# Reshaping a nanobody against a Cardinium nucleoid-associated protein

The target was the nucleoid-associated protein DK880_00554 from Cardinium, possibly just one domain of it.

Target sequence: MDITKLFGQMDQFRKKMETLQQQMGQLVLTKEAGAGLVKVTVNGNKQLTAVTIDESLFQTKDKKIIEELIIGATNLALTEIEEKIQTAIQNSTMEA

Starting nanobody sequence: QVQLVESGGGLVQPGGSLRLSCVDSRSIEDVRLMNWYRQAPGKERELVAALFADGSTIYADSVKGRFTISRDNAKNTVYLQMRDLKPEDTAVYYCNLFRRSEGGNEPWGQGTQVTVSS

In silico complex, binder last:
Amino acid sequence: MDITKLFGQMDQFRKKMETLQQQMGQLVLTKEAGAGLVKVTVNGNKQLTAVTIDESLFQTKDKKIIEELIIGATNLALTEIEEKIQTAIQNSTMEA
Amino acid sequence: QVQLVESGGGLVQPGGSLRLSCVDSRSIEDVRLMNWYRQAPGKERELVAALFADGSTIYADSVKGRFTISRDNAKNTVYLQMRDLKPEDTAVYYCNLFRRSEGGNEPWGQGTQVTVSS
């Protein structure tokens, strides 16, 4: 068993994962809840990069609706970015 | 399996009135936010009115004082009462009902056409 080869393979895998992660950061989409009162933007690494809350929502004293709208838009965005990630991976493997 | 049906649209003269209805096949007692929005040809969709679970409302500036959003839980219906209609109100009107359980996957209706023309 060549332990030096095993560590070299692990380092190459780590570098490839870093490159893929950077490429996935370029995938972006925005989803909404409440007919656009809350919008959430997510990237291909499933990180939220923006949350937009319409100013009119601050007229209500029930902050729970704002939280519920954020949760709804976020979960939808995470579901749909997963589809975008899979498509991007498929297209990347088809280029070779 | 349409879950929302908008109705009550039609052709009306300037200054006229219409009441739009949005009927849900399910109870609306658990709805947290009820919206009406509209889209005219060649324009982006805009929020017209919203009714929150606590009873508070918001209206677009262009319709304030002319439109009233309300609900009847017994009929599973949300209303948009439109008065003093103007040609610029011509659009397809859609309702949207937000429930926590559906989170961002709010059901969509097919819309109802409102045409204000002399």

The site combined a short target loop, Gly34 to Gly36, with its flanking strands and a helical surface. There, greasy Ile65 and Leu69 lay near acidic Glu68, with Thr60 and Asp62 in an adjoining loop. Numbering is sequential along each chain and follows no antibody scheme.

Binding was never measured; every structure and outcome here was computed. Each design was built from, and compared with, the best design so far.

## R100L and G103R

In CDR3, binder Arg100 formed a salt bridge with target Glu68, while Gly103 grazed target Gly72. The predicted verdict on R100L with G103R was reduced binding. Leu100 packed on target Glu68 and Ile71, and Arg103 only brushed the helix. The new contacts may not have repaid the lost charge pair.

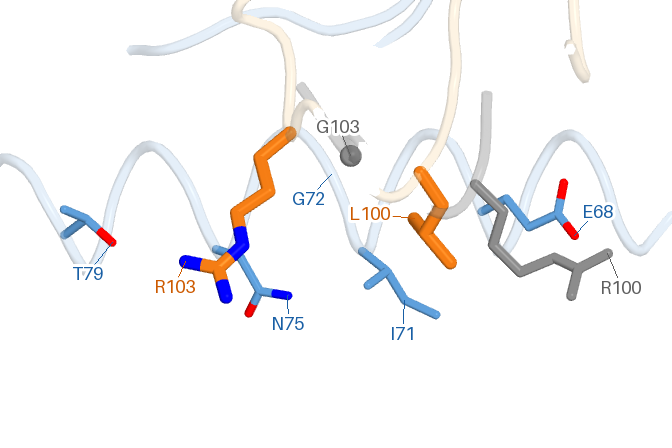
R100L and G103R (old side chains gray, new orange) near target Glu68, Ile71, Gly72, Asn75 and Thr79 (blue). The close-ups each come from a single predicted structure, whose polar contacts are dashed; a bond that most other predictions lack is treated as absent in the text.

## L33Q and I58V

Binder Leu33 in CDR1 rested on target Ile65 and Leu69, and Ile58 in CDR2 on target Ser56. The modelled consequence of L33Q with I58V was greatly weakened binding, with no reliable placement on the target. Polar glutamine probably suited the greasy patch poorly, although the shorter valine may have contributed.

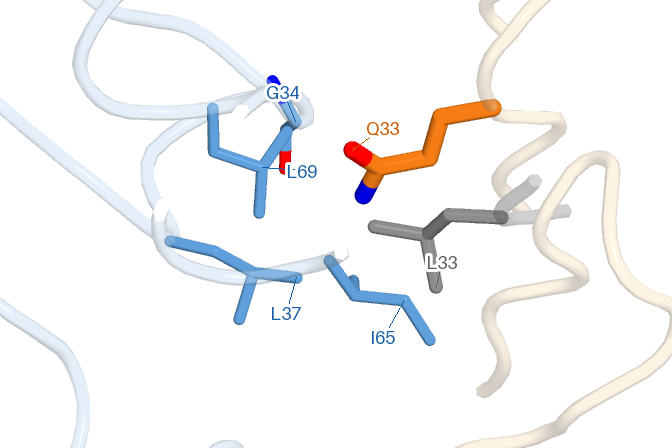
L33Q beside target Gly34, Leu37, Ile65 and Leu69.

## F52I and D54S

In CDR2, binder Phe52 lay against target Leu57, Thr60 and Ile65, and Asp54 hydrogen-bonded to target Thr60. Once F52I and D54S were introduced, the predicted interaction strengthened, and both were carried forward.

Ile52 packed on target Thr60, Asp62 and Ile65. Ser54 hydrogen-bonded to target Asp62, which lost its salt bridge to binder Arg32. Removing a negative charge near Asp62 plausibly helped, but the substitutions' shares could not be separated.

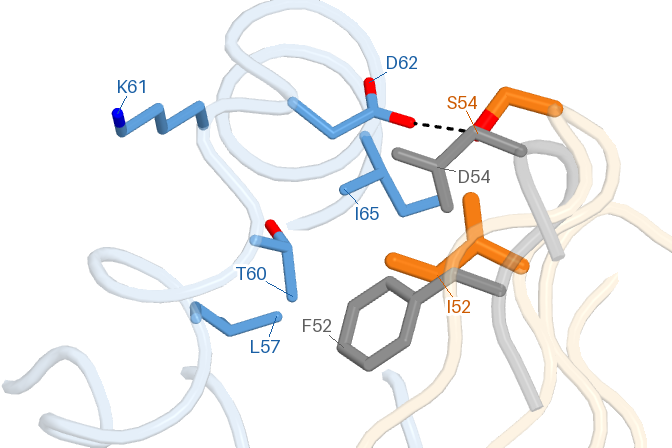
F52I and D54S with target Leu57, Thr60, Lys61, Asp62 and Ile65.

## S54V and S56L

Binder Ser54 held that hydrogen bond, while binder Ser56 skimmed target Thr60 and Asp62. The short version for S54V with S56L: likely much worse binding. No dependable pose emerged. Valine has no hydroxyl to offer Asp62, and both substitutions probably put unwelcome grease beside a polar loop.

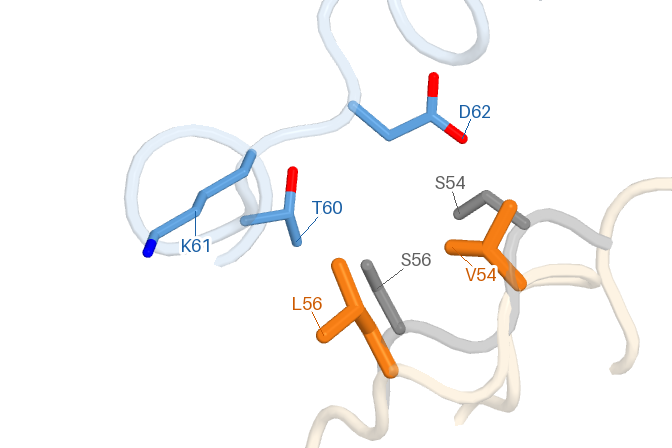
S54V and S56L near target Thr60, Lys61 and Asp62.

## R32W and E106H

Binder Arg32 in CDR1 paired with target Glu68, despite the like charge of target Lys64 nearby. Glu106 in CDR3 touched target Ala33 and hydrogen-bonded to the Gly34 backbone. The R32W, E106H variant was dropped, with far worse predicted binding and no trustworthy pose. Giving up both polar anchors may have been too much.

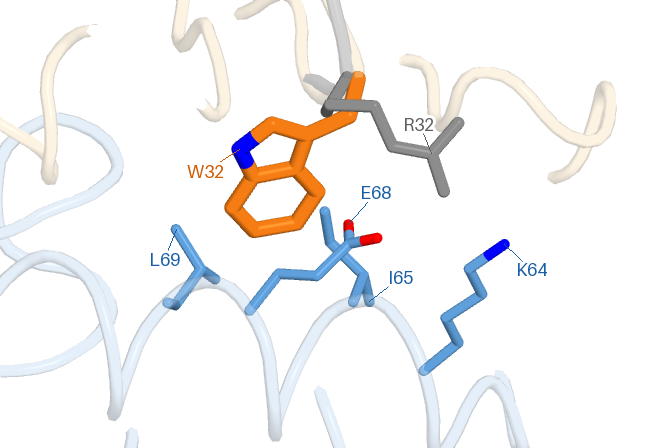
R32W, laid onto the earlier design's pose, near target Lys64, Ile65, Glu68 and Leu69.

## I52K

Binder Ile52 sat against target Thr60, Asp62 and Ile65. The computed verdict on I52K was reduced binding. Lysine hydrogen-bonded to Thr60 and still touched the other residues, but formed no salt bridge with Asp62, and binder Ile58 lost contact with Thr60. An unpaired charge beside Ile65 may have been costly.

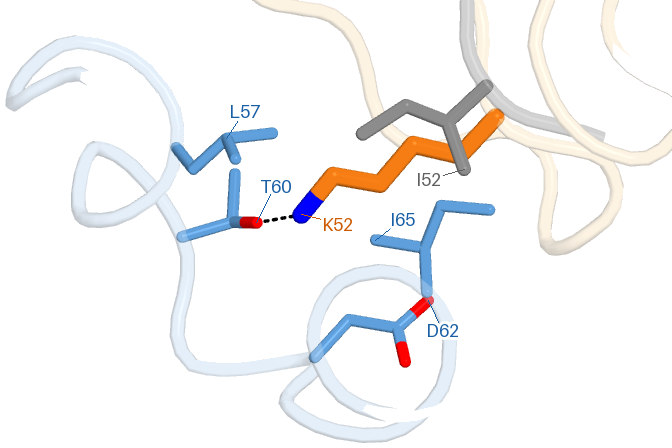
I52K among target Leu57, Thr60, Asp62 and Ile65.

## I52F and F98E

Binder Ile52 bordered target Ile65, and Phe98 in CDR3 covered target Ala33, Ile65, Glu68 and Leu69. The predicted consequence of I52F with F98E was sharply weakened binding, without a credible pose. Since the starting design had accommodated Phe52, suspicion fell on Glu98, an acid facing greasy residues and another acid.

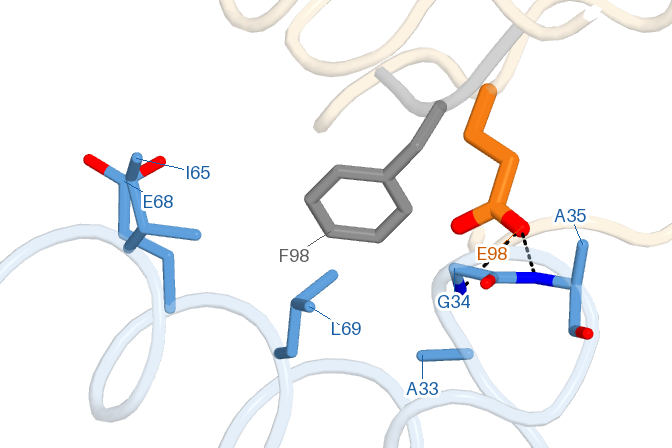
F98E with target Ala33, Gly34, Ala35, Ile65, Glu68 and Leu69.

## I58W and R100G

Binder Ile58 packed on target Ser56 and Thr60, and Arg100 paired with target Glu68. With I58W and R100G introduced, the modelled interaction weakened greatly.

Trp58 reached target Ser56 and hydrogen-bonded to target Gln59, but Gly100 made no lasting contact. Binder Asn35 also lost its bond to target Gly34. Glycine's lack of either charge or packing surface was one possible cause, and tryptophan's bulk another.

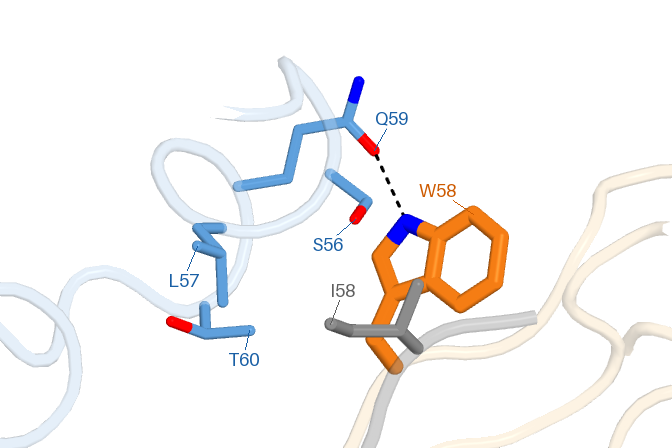
I58W beside target Ser56, Leu57, Gln59 and Thr60.

## S56R and F98L

Binder Ser56 lay at the fringe near target Thr60 and Asp62, whereas Phe98 sat centrally on target Ile65 and Leu69. In short, S56R with F98L likely bound far worse, and its placement was uncertain. Crowding at the edge or thinner packing in the middle could have been responsible.

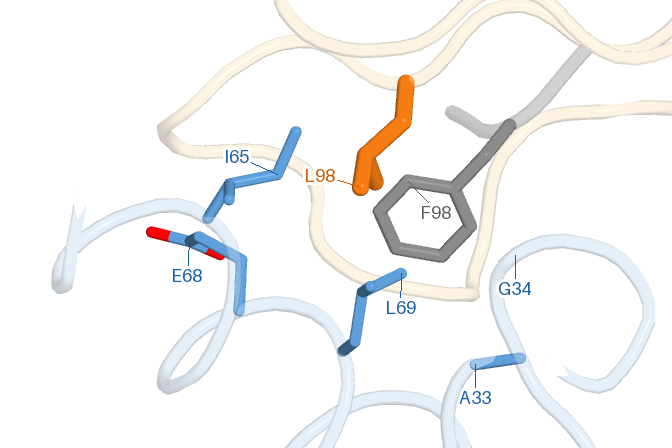
F98L with target Ala33, Gly34, Ile65, Glu68 and Leu69.

## N35F

Binder Asn35 in CDR1 hydrogen-bonded to the backbone of target Gly34. The N35F variant was discarded, as it was predicted to bind much worse. The ring packed on target Gly34 and Ala35 but could not replace the bond, and binder Glu106 lost its own bond to Gly34. This exposed backbone apparently needed polar partners more than extra packing.

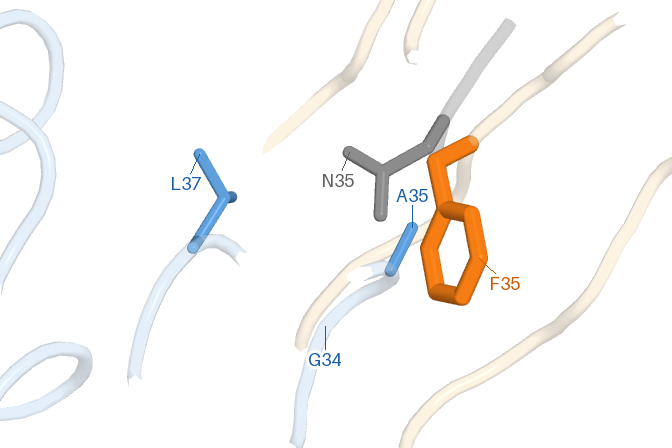
N35F against target Gly34, Ala35 and Leu37.

## N105P

Binder Asn105 in CDR3 only brushed target Leu76. The predicted verdict on N105P was improved binding, and it joined the best design so far.

Proline touched Leu76 just as lightly, so direct contact did not explain the gain. Binder Leu33 shifted from target Leu69 to Leu37, and binder Asn96 picked up target Gly34. Proline restricts the backbone and may have steadied CDR3.

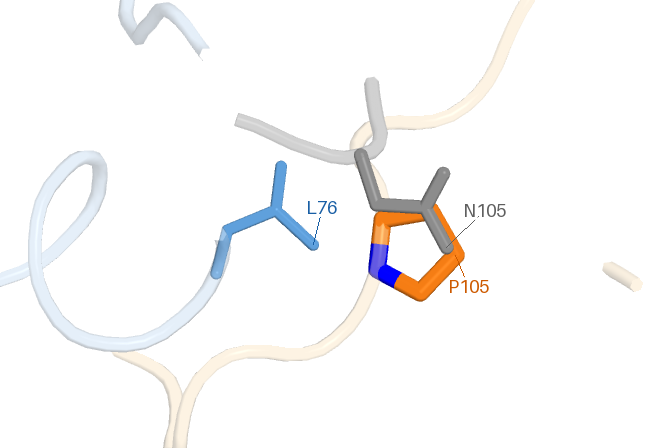
N105P near target Leu76.

## S56R

Binder Ser56 made only glancing contact with target Thr60. The computed consequence of S56R alone was greatly weakened binding. Arginine packed on Thr60 and hydrogen-bonded to the backbone of target Thr60 and Lys61, while binder Asn96 lost target Gly34. The new bonds did not explain the decline, but every design with a large residue here had fared badly, suggesting that bulk disturbed the fit.

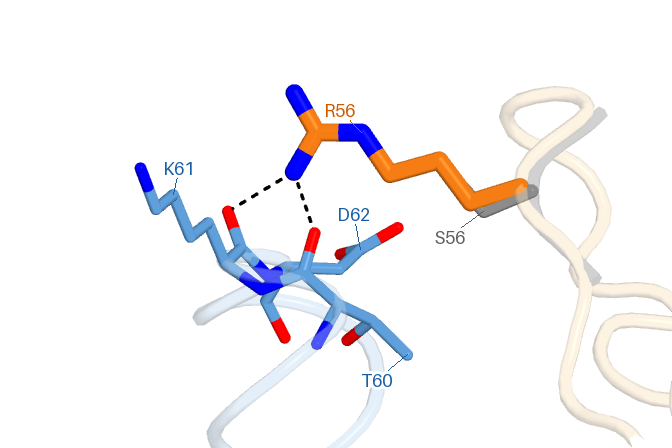
S56R beside target Thr60, Lys61 and Asp62.

## R100L and G103D

Binder Arg100 still paired with target Glu68, and Gly103 skimmed target Asn75 and Leu76. Once R100L and G103D were introduced, the predicted interaction strengthened, and both were kept.

Leu100 packed on target Glu68 and Ile71, while Asp103 had no persistent contact. That salt bridge was thus dispensable here, with binder Arg32 still serving Glu68. R100L had fared worse alongside G103R, but the surrounding design had also changed, so the contrast could not be credited to Asp103 alone.

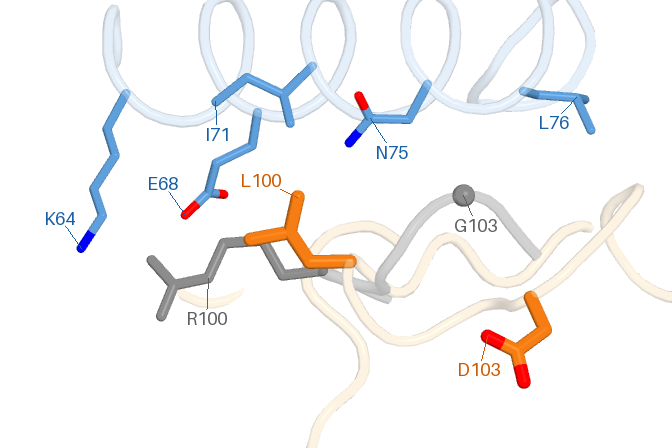
R100L and G103D with target Lys64, Glu68, Ile71, Asn75 and Leu76.

## I52F and P105N

Binder Ile52 packed on target Asp62 and Ile65, and Pro105 grazed target Leu76 and Glu80. The short version for I52F with P105N, both starting residues: likely worse binding. Phe52 regained target Leu57 and Thr60, but binder Ser54 lost its bond to Asp62, and Asn105 merely brushed Leu76. A repositioned CDR2 or a looser CDR3 could account for the decline.

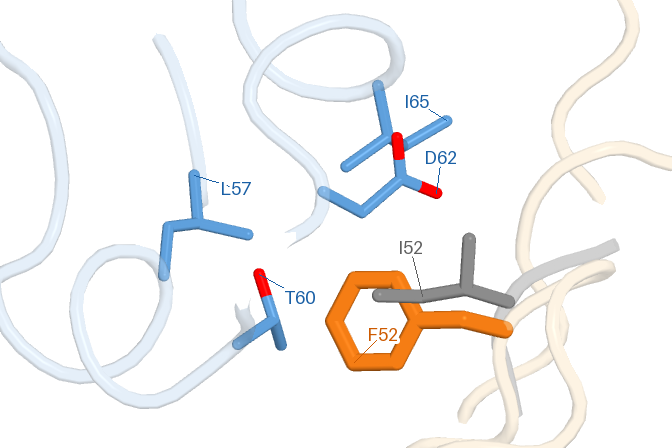
I52F among target Leu57, Thr60, Asp62 and Ile65.

## F98V

Binder Phe98 now spanned target Ala33, Ile65, Glu68, Leu69 and Gly72. The F98V variant was dropped: its predicted binding was far worse, and no convincing pose was found. Valine was probably too short to bridge the strand and the helix.

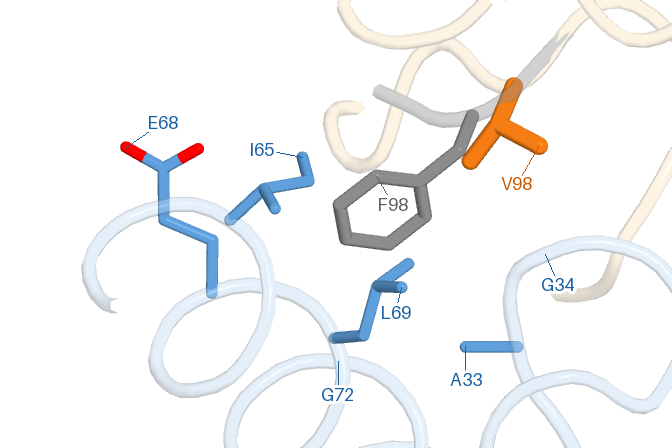
F98V with target Ala33, Gly34, Ile65, Glu68, Leu69 and Gly72.

## F98W

Binder Phe98 occupied the same patch, from target Ala33 across to Ile65 and Gly72. The modelled verdict on F98W was reduced binding, though a pose survived. Tryptophan added target Gly34 but lost Ile65 and Gly72, and binder framework Arg45 lost its salt bridge to target Glu32. The larger ring seemed to fit only by shifting the interface.

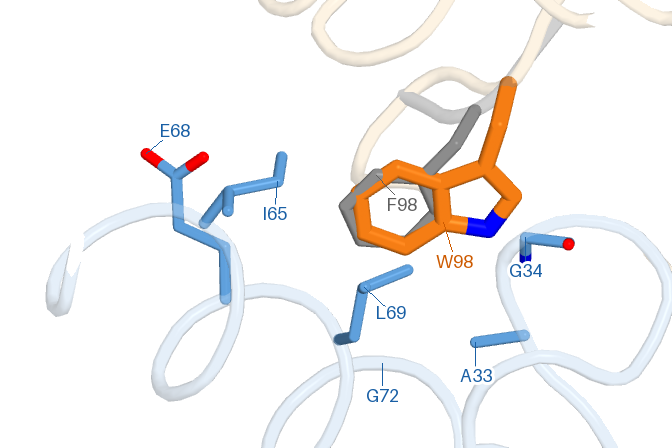
F98W with target Ala33, Gly34, Ile65, Glu68, Leu69 and Gly72.

## F98L

Binder Phe98 again offered its flat ring to target Ile65, Leu69 and their neighbors. The predicted consequence of F98L alone was severely weakened binding, with no reliable pose. Taken with the valine and tryptophan results, this suggested that the patch required an aromatic ring of the right size, beyond simple greasiness.

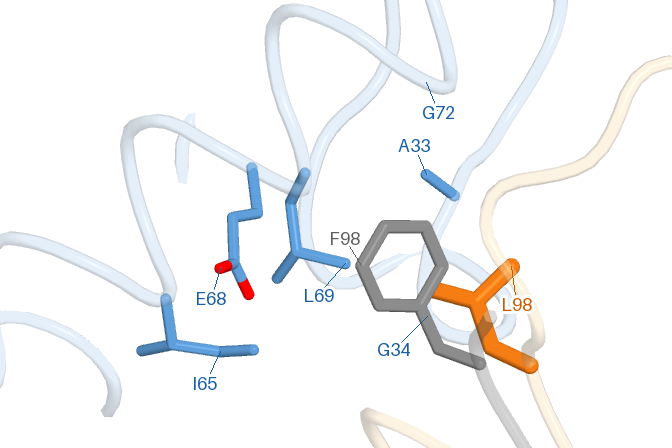
F98L with target Ala33, Gly34, Ile65, Glu68, Leu69 and Gly72.

## E106D

Binder Glu106 packed on target Ala33 and hydrogen-bonded to the backbone of target Gly34 and Ala35. Once E106D was introduced, the computed interaction weakened. Aspartate kept the charge but held no steady contact, probably because it was one carbon too short to reach the loop.

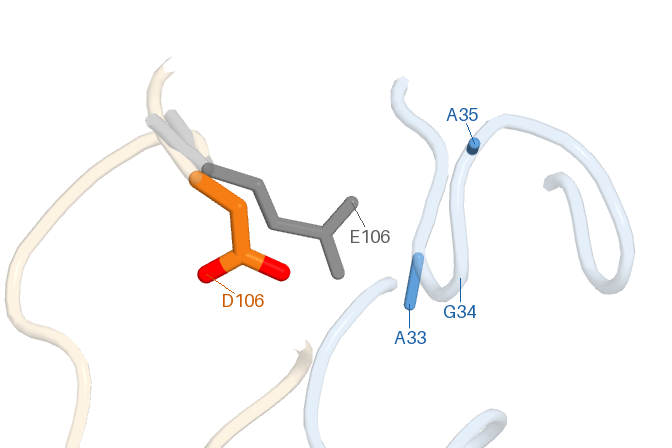
E106D near target Ala33, Gly34 and Ala35.

## The best design and what the target wants

The best design overall carried F52I, D54S, R100L, G103D and N105P. It was predicted to bind far better than the starting nanobody, with a confidently modelled interface.

Final sequence: QVQLVESGGGLVQPGGSLRLSCVDSRSIEDVRLMNWYRQAPGKERELVAALIASGSTIYADSVKGRFTISRDNAKNTVYLQMRDLKPEDTAVYYCNLFRLSEDGPEPWGQGTQVTVSS

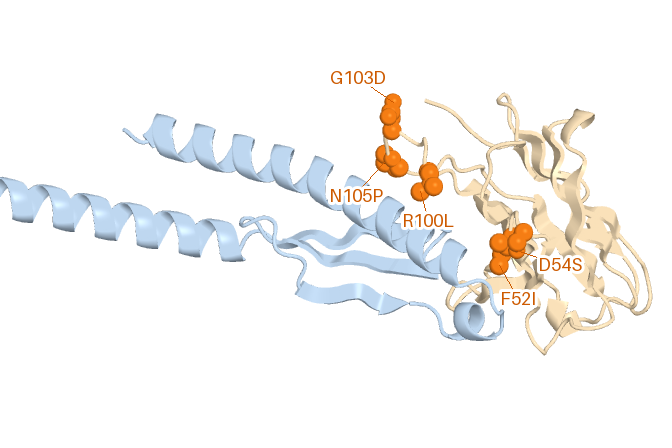
The final complex, with the target pale blue, the binder pale orange and the side chains that differ from the start as orange spheres.

The predictions favored a hydrophobic center, with binder Phe98 over target Ile65 and Leu69. Binder Leu33, Ile52, Ile58 and Leu100 packed around it, although their individual contributions were less certain.

Around that center, they favored polar groups with the right reach: binder Asn35 and Glu106 for the backbone at target Gly34, and Ser54 for target Asp62. Binder Arg32 and Arg45 retained salt bridges to target Glu68 and Glu32, respectively. Proline was preferred at binder position 105, perhaps for its stiffness.

In the binder, the predictions argued against replacing Phe98, lysine at 52, bulk at 35 or 56, and a shorter acid at 106. Extra contacts were a poor guide when they came at the expense of the central packing or the bonds to the target's backbone.